# Side-chain recognition between an antibody Fv and a bacterial ester cyclase

The target is a bacterial ester cyclase.

Target sequence: MTESRALRALREAIVLEHMESQNDHDFDTSLNTFPHPRYEIMASGQVLDGVDAVRAYWQRTRAAFPDQRNKVIDVHHADDAVIVEFELQGTHLGSLIGEEVTGRSFKVRMVGFFLFDKDVLVCQRVYGDTATVMAQLGMLKVPEKF

Starting antibody Fv, numbered sequentially along each chain: VH: QVQLQESGPGLVKPSETLSLTCTVSGFSVTTVNVHWVRQAPGKGLEWLGVIKSDGSTDYNTPFTSRLTISVDTSKNQFSLKLSSVTAADTAVYYCAREKSSVFDHWGQGTLVTVSS VL: EIVLTQSPDFQSVTPKEKVTITCRASQSVGIYLHWYQQKPDQSPKLLIKHFQVLESGIPSRFSGSGSGTDFTLTINSLEAEDAATYYCQQSEDLPWTFGQGTKLEIK

Co-folded model of the target and the binder:
């Protein structure tokens, strides 16, 4: 039967609309991909619940990295999730967490879990490699070689 | 309602400069990228270049020395200039809006014929 | 530069039949492969974005599939109004490029 295939296609369309609207800095479209916006940022342990929290997060990240954009590498489907491997990049032109602005760029592999209840997106859970970003921005010392 | 409309002279003499405008409505010229694409009669689509929302440009390699794309935000207009034209530049010229890395809206196109 | 090669260049088809058009990229374009329809004397019209996502207002008889370098546009039950030229286009890397086009005519 094609119901499962149809549900996966619909979910993927929602996820790609969310991710591409982020690249357009069209946050209204991004917010409209879920009825109740929710982000879980695993690198910091933050939970961003609701329109105001999620929008404020996007505004802070784009203030720090005005050219931030994502590029989809691969998409996987689970029973209640769409899992996206993507590349994130940006140039460090503003302070995000009180750090000194470096002017350097980063490009890192990320994983996003887009959690669904049927055809409704309920949360984006994001895993990132903070150590690699910090190293690329020159904020992490390179160990003396062994 | 998103609209793009190309305009300019339909006939240009060889060695002169082809000059076109793309008048837009229904979106802010500072929030999207606008591309120019052309199509020689009976041929396929050829990407010419883009002007991005920040005003920067990228041109297809064969056109880097001859092509200029610009924007006038007070007039909601994009412009294309192609210098030193030959018969090979005869084509229908389109402007197209980029959203989410696709051309979601196209102008109707304007035919430019290069002929002595 | 990423070259897109469509197949076939031309196809004469009978209404109600299934039509398949392919697009092969010279290197991976990931999901960044799109399909446009162009009817005679008209501008191109977006059909499918991100290889499989149907644009709003496009009939469900159109679908896209594929991965990486090999992509397919399918028209499930051809209608007379589908007589047109179809182009694939990639937005993975600059310069953005189009396939050479596939012209569909009605028998």
């Amino acid at each position: 039967m094609t119901e499962s295939r149809a549900l996966r296609a619909l979910r993927e369309a929602i996820v790609l609309e969310h991710m591409e609207s982020q690249n357009d800095h069209d946050f209204d479209t991004s917010l409209n991909t879920f009825p109740h916006p929710r982000y879980e940022i695993m690198a910091s342990g933050q939970v961003l619940d609701g329109v105001d929290a999620v929008r404020a997060y996007w505004q802070r990240t784009r203030a720090a990295f005005p050219d931030q954009r994502n590029k989809v590498i691969d998409v996987h489907h689970a029973d209640d999730a769409v899992i996206v491997e993507f590349e994130l990049q940006g140039t460090h032109l503003g302070s995000l967490i009180g750090e000194e602005v470096t002017g350097r760029s980063f490009k890192v592999r990320m994983v996003g879990f887009f959690l669904f209840d049927k055809d409704v997106l309920v949360c984006q859970r994001v895993y990132g490699d903070t150590a690699t970003v910090m190293a690329q921005l020159g904020m992490l010392k390179v160990p003396e070689k062994f | 309602q998103v609209q793009l409309q190309e305009s300019g002279p339909g006939l240009v003499k060889p060695s002169e400069t082809l000059s076109l405008t793309c008048t837009v409505s229904g979106f802010s010229v500072t929030t999207v990228n606008v591309h120019w694409v052309r199509q020689a009669p009976g041929k396929g689509l050829e990407w010419l270049g883009v002007i991005k929302s920040d005003g920067s440009t990228d041109y297809n390699t064969p056109f880097t020395s001859r092509l200029t794309i610009s924007v006038d935000t007070s007039k909601n207009q994009f412009s294309l200039k192609l210098s030193s034209v030959t018969a090979a530049d005869t084509a229908v010229y389109y402007c197209a809006r980029e959203k989410s890395s696709v051309f979601d809206h196209w102008g109707q196109g304007t035919l430019v014929t290069v002929s002595s | 530069e990423i070259v897109l090669t469509q197949s076939p260049d031309f196809q004469s088809v009978t209404p109600k039949e299934k039509v398949t058009i392919t697009c092969r990229a010279s290197q991976s374009v990931g999901i960044y492969l799109h399909w446009y329809q162009q009817k005679p004397d008209q501008s191109p019209k977006l059909l499918i974005k991100h290889f499989q996502v149907l644009e709003s207002g496009i009939p469900s008889r159109f679908s896209g599939s594929g991965s990486g370098t090999d992509f397919t546009l399918t028209i499930n039950s051809l209608e007379a109004e589908d007589a047109a030229t179809y182009y694939c286009q990639q937005s993975e890397d600059l310069p953005w490029t189009f396939g050479q086009g596939t012209k569909l005519e009605i028998k």

All structures and binding effects described here are inferred by computation, not measured.

## 1. Light Y32M

The first candidate, light Y32M, ranks far lower than the starting design. In CDR-L1, light Y32 packs against target K71 and hydrogen-bonds to target E20 and the backbone of target V72. Methionine has neither the flat ring nor the hydroxyl, so it probably cannot combine these roles, although the mutant complex is too uncertain to inspect. The starting design remains the running best.

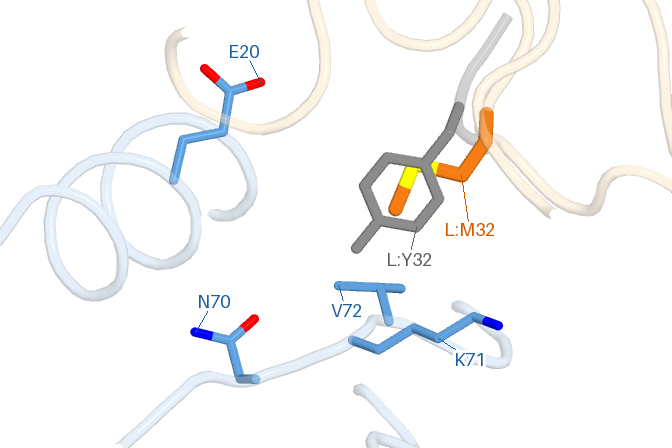
Light Y32M near target E20, N70, K71 and V72, with the old side chain in gray, the new one in orange and target residues in blue. Only one of the repeated predictions is pictured each time, with dashes for its possible hydrogen bonds; the text goes by what most predictions agree on, which may be fewer bonds.

## 2. Light H50R

With light H50R, the Fv is expected to be a much weaker binder, and the mutation is dropped. The CDR-L2 histidine rests against target E20. Arginine might seem a natural partner for that glutamate, yet no reliable binding arrangement emerges for it. One possible reason is that the site accommodates a compact ring better than a long, charged side chain.

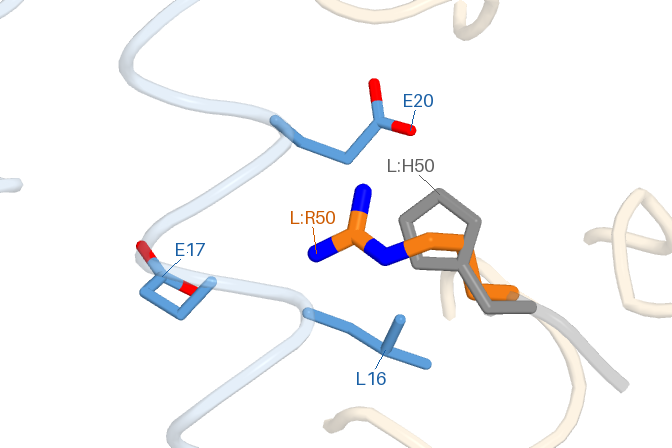
Light H50R with target L16, E17 and E20.

## 3. Heavy K99A

The modelled interface deteriorates sharply with heavy K99A. In the running best, this CDR-H3 lysine forms a salt bridge with D26, in a target loop. The candidate's own contacts are unresolved, but alanine has neither the reach nor the charge for such a pairing, which probably accounts for the decline. The lysine is retained.

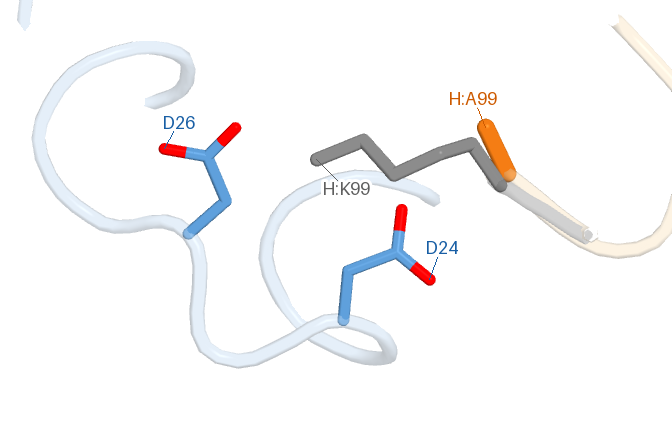
Heavy K99A laid onto the earlier design's pose, beside target D24 and D26.

## 4. Heavy K99D

Heavy K99D also ranks far below the running best and is set aside. Aspartate cannot replace lysine in the salt bridge to target D26, and it would bring negative charge near both that residue and target D24. Repulsion is plausible, though there is no dependable structure to show it. The alanine result suggests that losing the lysine is already costly enough.

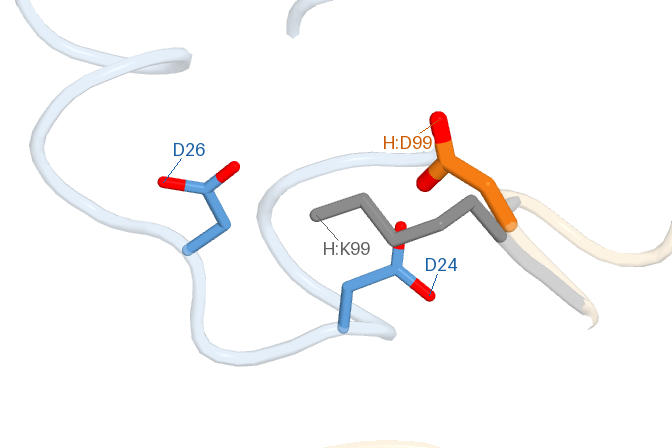
Heavy K99D superimposed on the earlier design's pose, with target D24 and D26.

## 5. Light Q52Y

The candidate carrying light Q52Y is expected to bind much more weakly than the running best. The CDR-L2 glutamine hydrogen-bonds to E12, on a target helix. Tyrosine can also donate a hydrogen bond, but from the end of a larger, rigid group that may not fit here. Its placement cannot be predicted with confidence, and glutamine stays.

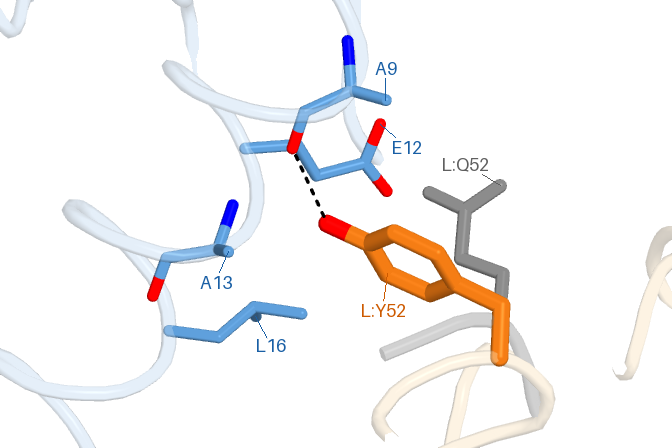
Light Q52Y alongside target A9, E12, A13 and L16.

## 6. Heavy S100H

Heavy S100H makes the modelled interface deteriorate severely, so the running best is unchanged. This CDR-H3 serine lies against target E20 and hydrogen-bonds to target D24 through both its backbone and its side chain. The histidine candidate has no well-defined bound position. Its ring may be too bulky for the close approach that these bonds require.

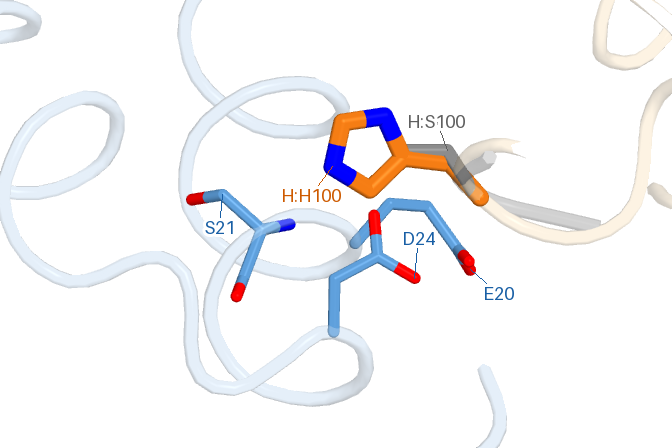
Heavy S100H overlaid on the earlier design's pose, near target E20, S21 and D24.

## 7. Heavy S100D

A much weaker binder is also expected from heavy S100D, which is not carried forward. The serine hydroxyl can donate a hydrogen bond to target D24, whereas a charged aspartate cannot and would face the acidic target E20 and D24. The new contacts are uncertain, but the two substitutions together suggest a preference for a small, neutral donor.

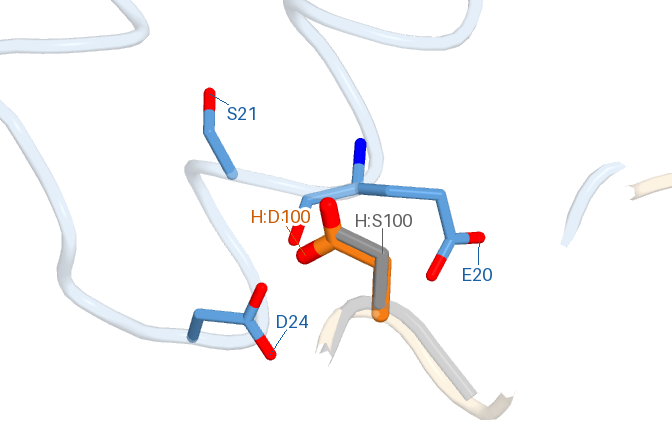
Heavy S100D placed on the earlier design's pose, with target E20, S21 and D24.

## 8. Light V53W

Light V53W ranks far lower than the running best, which is still the starting design. The CDR-L2 valine packs against A13, on a target helix. Alanine lets a partner come close to the helix backbone, probably leaving little room for an indole. Crowding remains an inference, because the prediction does not settle on a trustworthy complex.

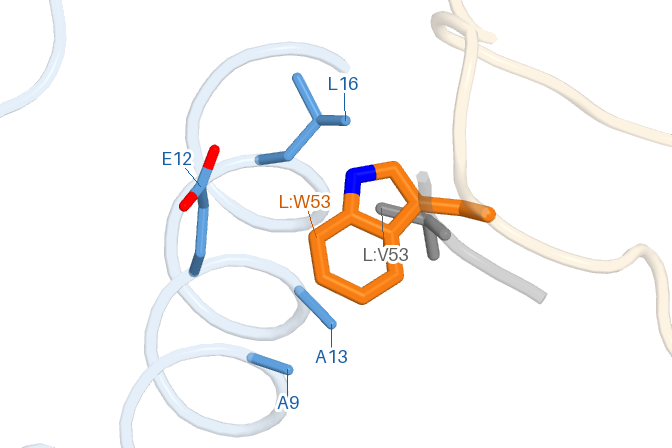
Light V53W with target A9, E12, A13 and L16.

## 9. Light I31H

With light I31H, the candidate ranks about level with the running best. The CDR-L1 isoleucine makes nonpolar contact with target L16 and V72. Histidine keeps the contact with target L16, exchanges target V72 for V75, and both packs against and hydrogen-bonds to target E12. Meanwhile, light Q52 loses its own bond to that glutamate. The gains and losses appear to cancel, and isoleucine is kept.

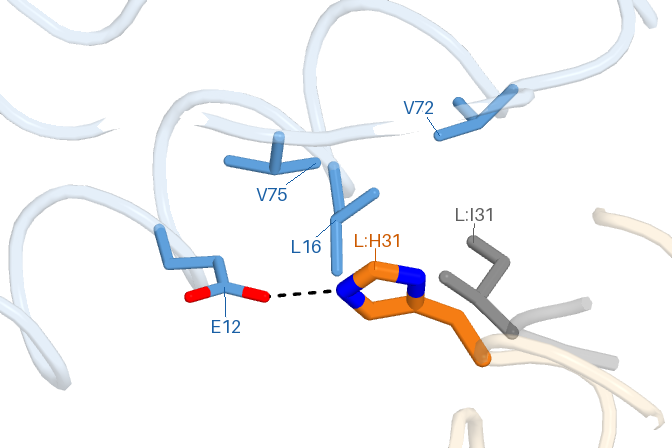
Light I31H among target E12, L16, V72 and V75.

## 10. Light F51R

The modelled interface improves greatly with light F51R. The CDR-L2 phenylalanine only grazes target E12, while arginine forms a salt bridge with it. The gain probably comes from giving the carboxylate a positively charged partner in place of a scarcely engaged nonpolar ring. The contrast with light H50R suggests that charge complementarity also depends on geometry. This candidate becomes the running best.

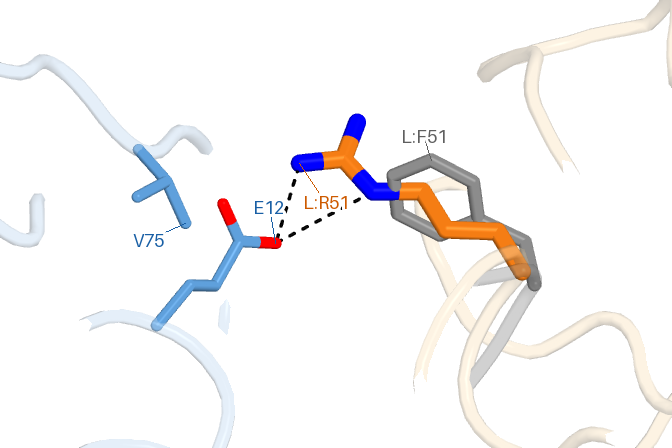
Light F51R beside target E12 and V75.

## 11. Heavy D54N

Added to the design carrying light R51, heavy D54N leaves predicted binding essentially unchanged. Neither aspartate nor asparagine at this CDR-H2 position makes a persistent contact with the target. Removing a negative charge could help against an acidic surface, but this one seems too remote to matter. The mutation is not adopted.

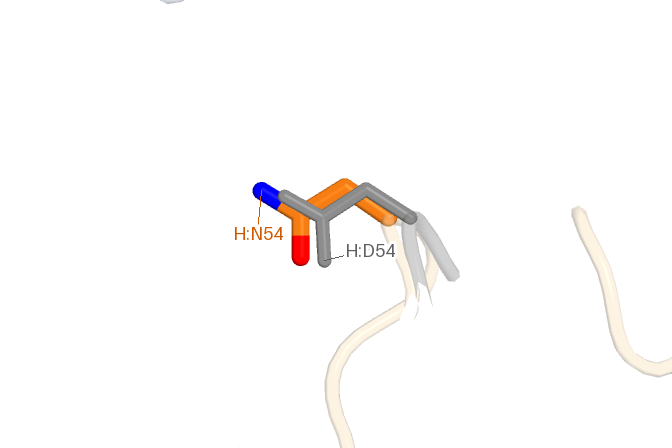
Heavy D54N, with no target residue close enough to be drawn.

## 12. Light V53T

The light V53T candidate is expected to be a stronger binder than the running best. Threonine packs against target A13 just as valine does, so the contacts do not explain the gain. Unlike tryptophan, it preserves valine's small, branched shape, and its hydroxyl may suit partly exposed surroundings better than a methyl group. The running best now carries light F51R and V53T.

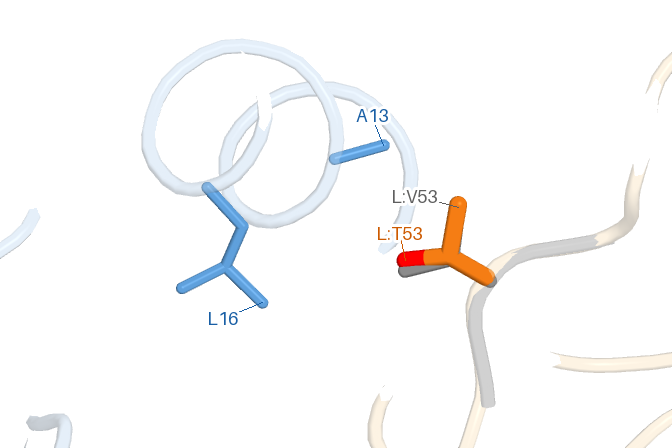
Light V53T next to target A13 and L16.

## 13. Light I31V

The modelled interface holds roughly steady with light I31V. One carbon shorter than isoleucine, valine still touches target V72 but no longer packs against target L16. Elsewhere, heavy S101 gains a hydrogen bond to target E20, and the backbone of light E92 gains one to target K71. These may offset the lost packing. The running best keeps its isoleucine.

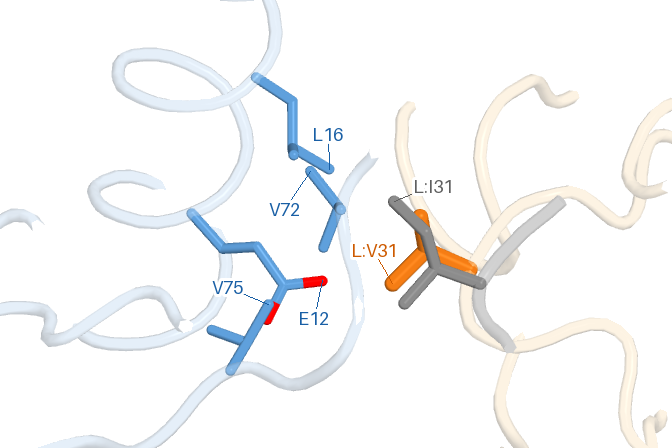
Light I31V with target E12, L16, V72 and V75.

## 14. Light R51W

Light R51W ranks far lower than the running best and is discarded. Tryptophan hydrogen-bonds to target E12, but as a neutral residue it cannot preserve arginine's salt bridge. Neighbouring contacts also disappear: light H50 no longer packs against target L16, nor light T53 against target A13. Both the missing charge and a disturbed CDR-L2 fit may contribute.

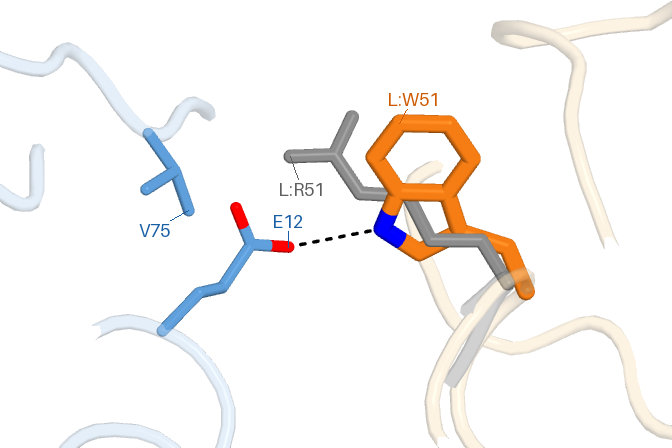
Light R51W near target E12 and V75.

## 15. Light R51G

With light R51G, the Fv is expected to be a far weaker binder, and arginine stays. The salt bridge to target E12 is lost, and glycine makes no lasting contact in its place. Extra loop flexibility may play a part, but the simplest reading is electrostatic, since phenylalanine, tryptophan and glycine differ widely in size and all lack the positive charge.

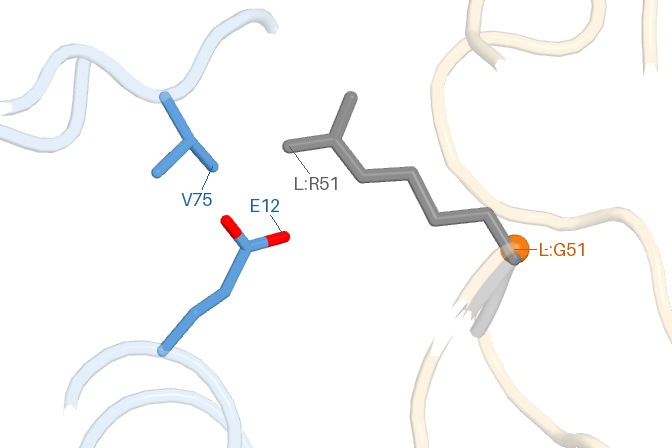
Light R51G with target E12 and V75.

## The overall best design

Candidate 12, which combines light F51R and V53T, is the overall best. It ranks far higher than the starting design, and its interface is predicted with confidence.

Final sequence: VH: QVQLQESGPGLVKPSETLSLTCTVSGFSVTTVNVHWVRQAPGKGLEWLGVIKSDGSTDYNTPFTSRLTISVDTSKNQFSLKLSSVTAADTAVYYCAREKSSVFDHWGQGTLVTVSS VL: EIVLTQSPDFQSVTPKEKVTITCRASQSVGIYLHWYQQKPDQSPKLLIKHRQTLESGIPSRFSGSGSGTDFTLTINSLEAEDAATYYCQQSEDLPWTFGQGTKLEIK

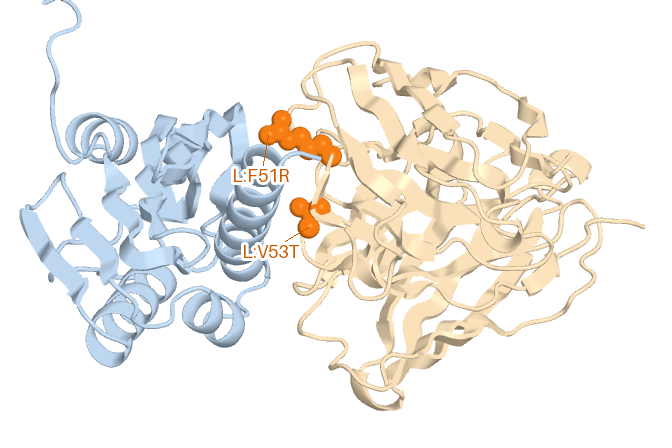
The whole final complex, with the target in pale blue, the binder in pale orange and the side chains changed by light F51R and V53T as orange spheres.

## What this target wants from a binder

The predictions favor well-placed complementary charges: arginine at light 51 for target E12, and lysine at heavy 99 for target D26. Light E92 also forms a salt bridge with target K71, although no candidate tests its importance.

Close to the target's helical surface, they favor compact side chains: serine at heavy 100 to hydrogen-bond with target D24, threonine at light 53 against target A13, and histidine at light 50 against target L16 and E20. Tyrosine is preferred to methionine at light 32, where in the final model it packs against target K71 and V72 and bonds to the latter's backbone. Light 31 is more tolerant, with histidine and valine each ranking about level with isoleucine.

The predictions argue against removing the positive charge at light 51 or heavy 99, placing an acid at heavy 99 or 100, or introducing larger side chains at heavy 100 and light 50, 52 or 53. The evidence on size is less direct, because those candidates give no reliable structures, and light Q52 is tested only in the starting design, whose bond from this residue to target E12 is absent from the final model.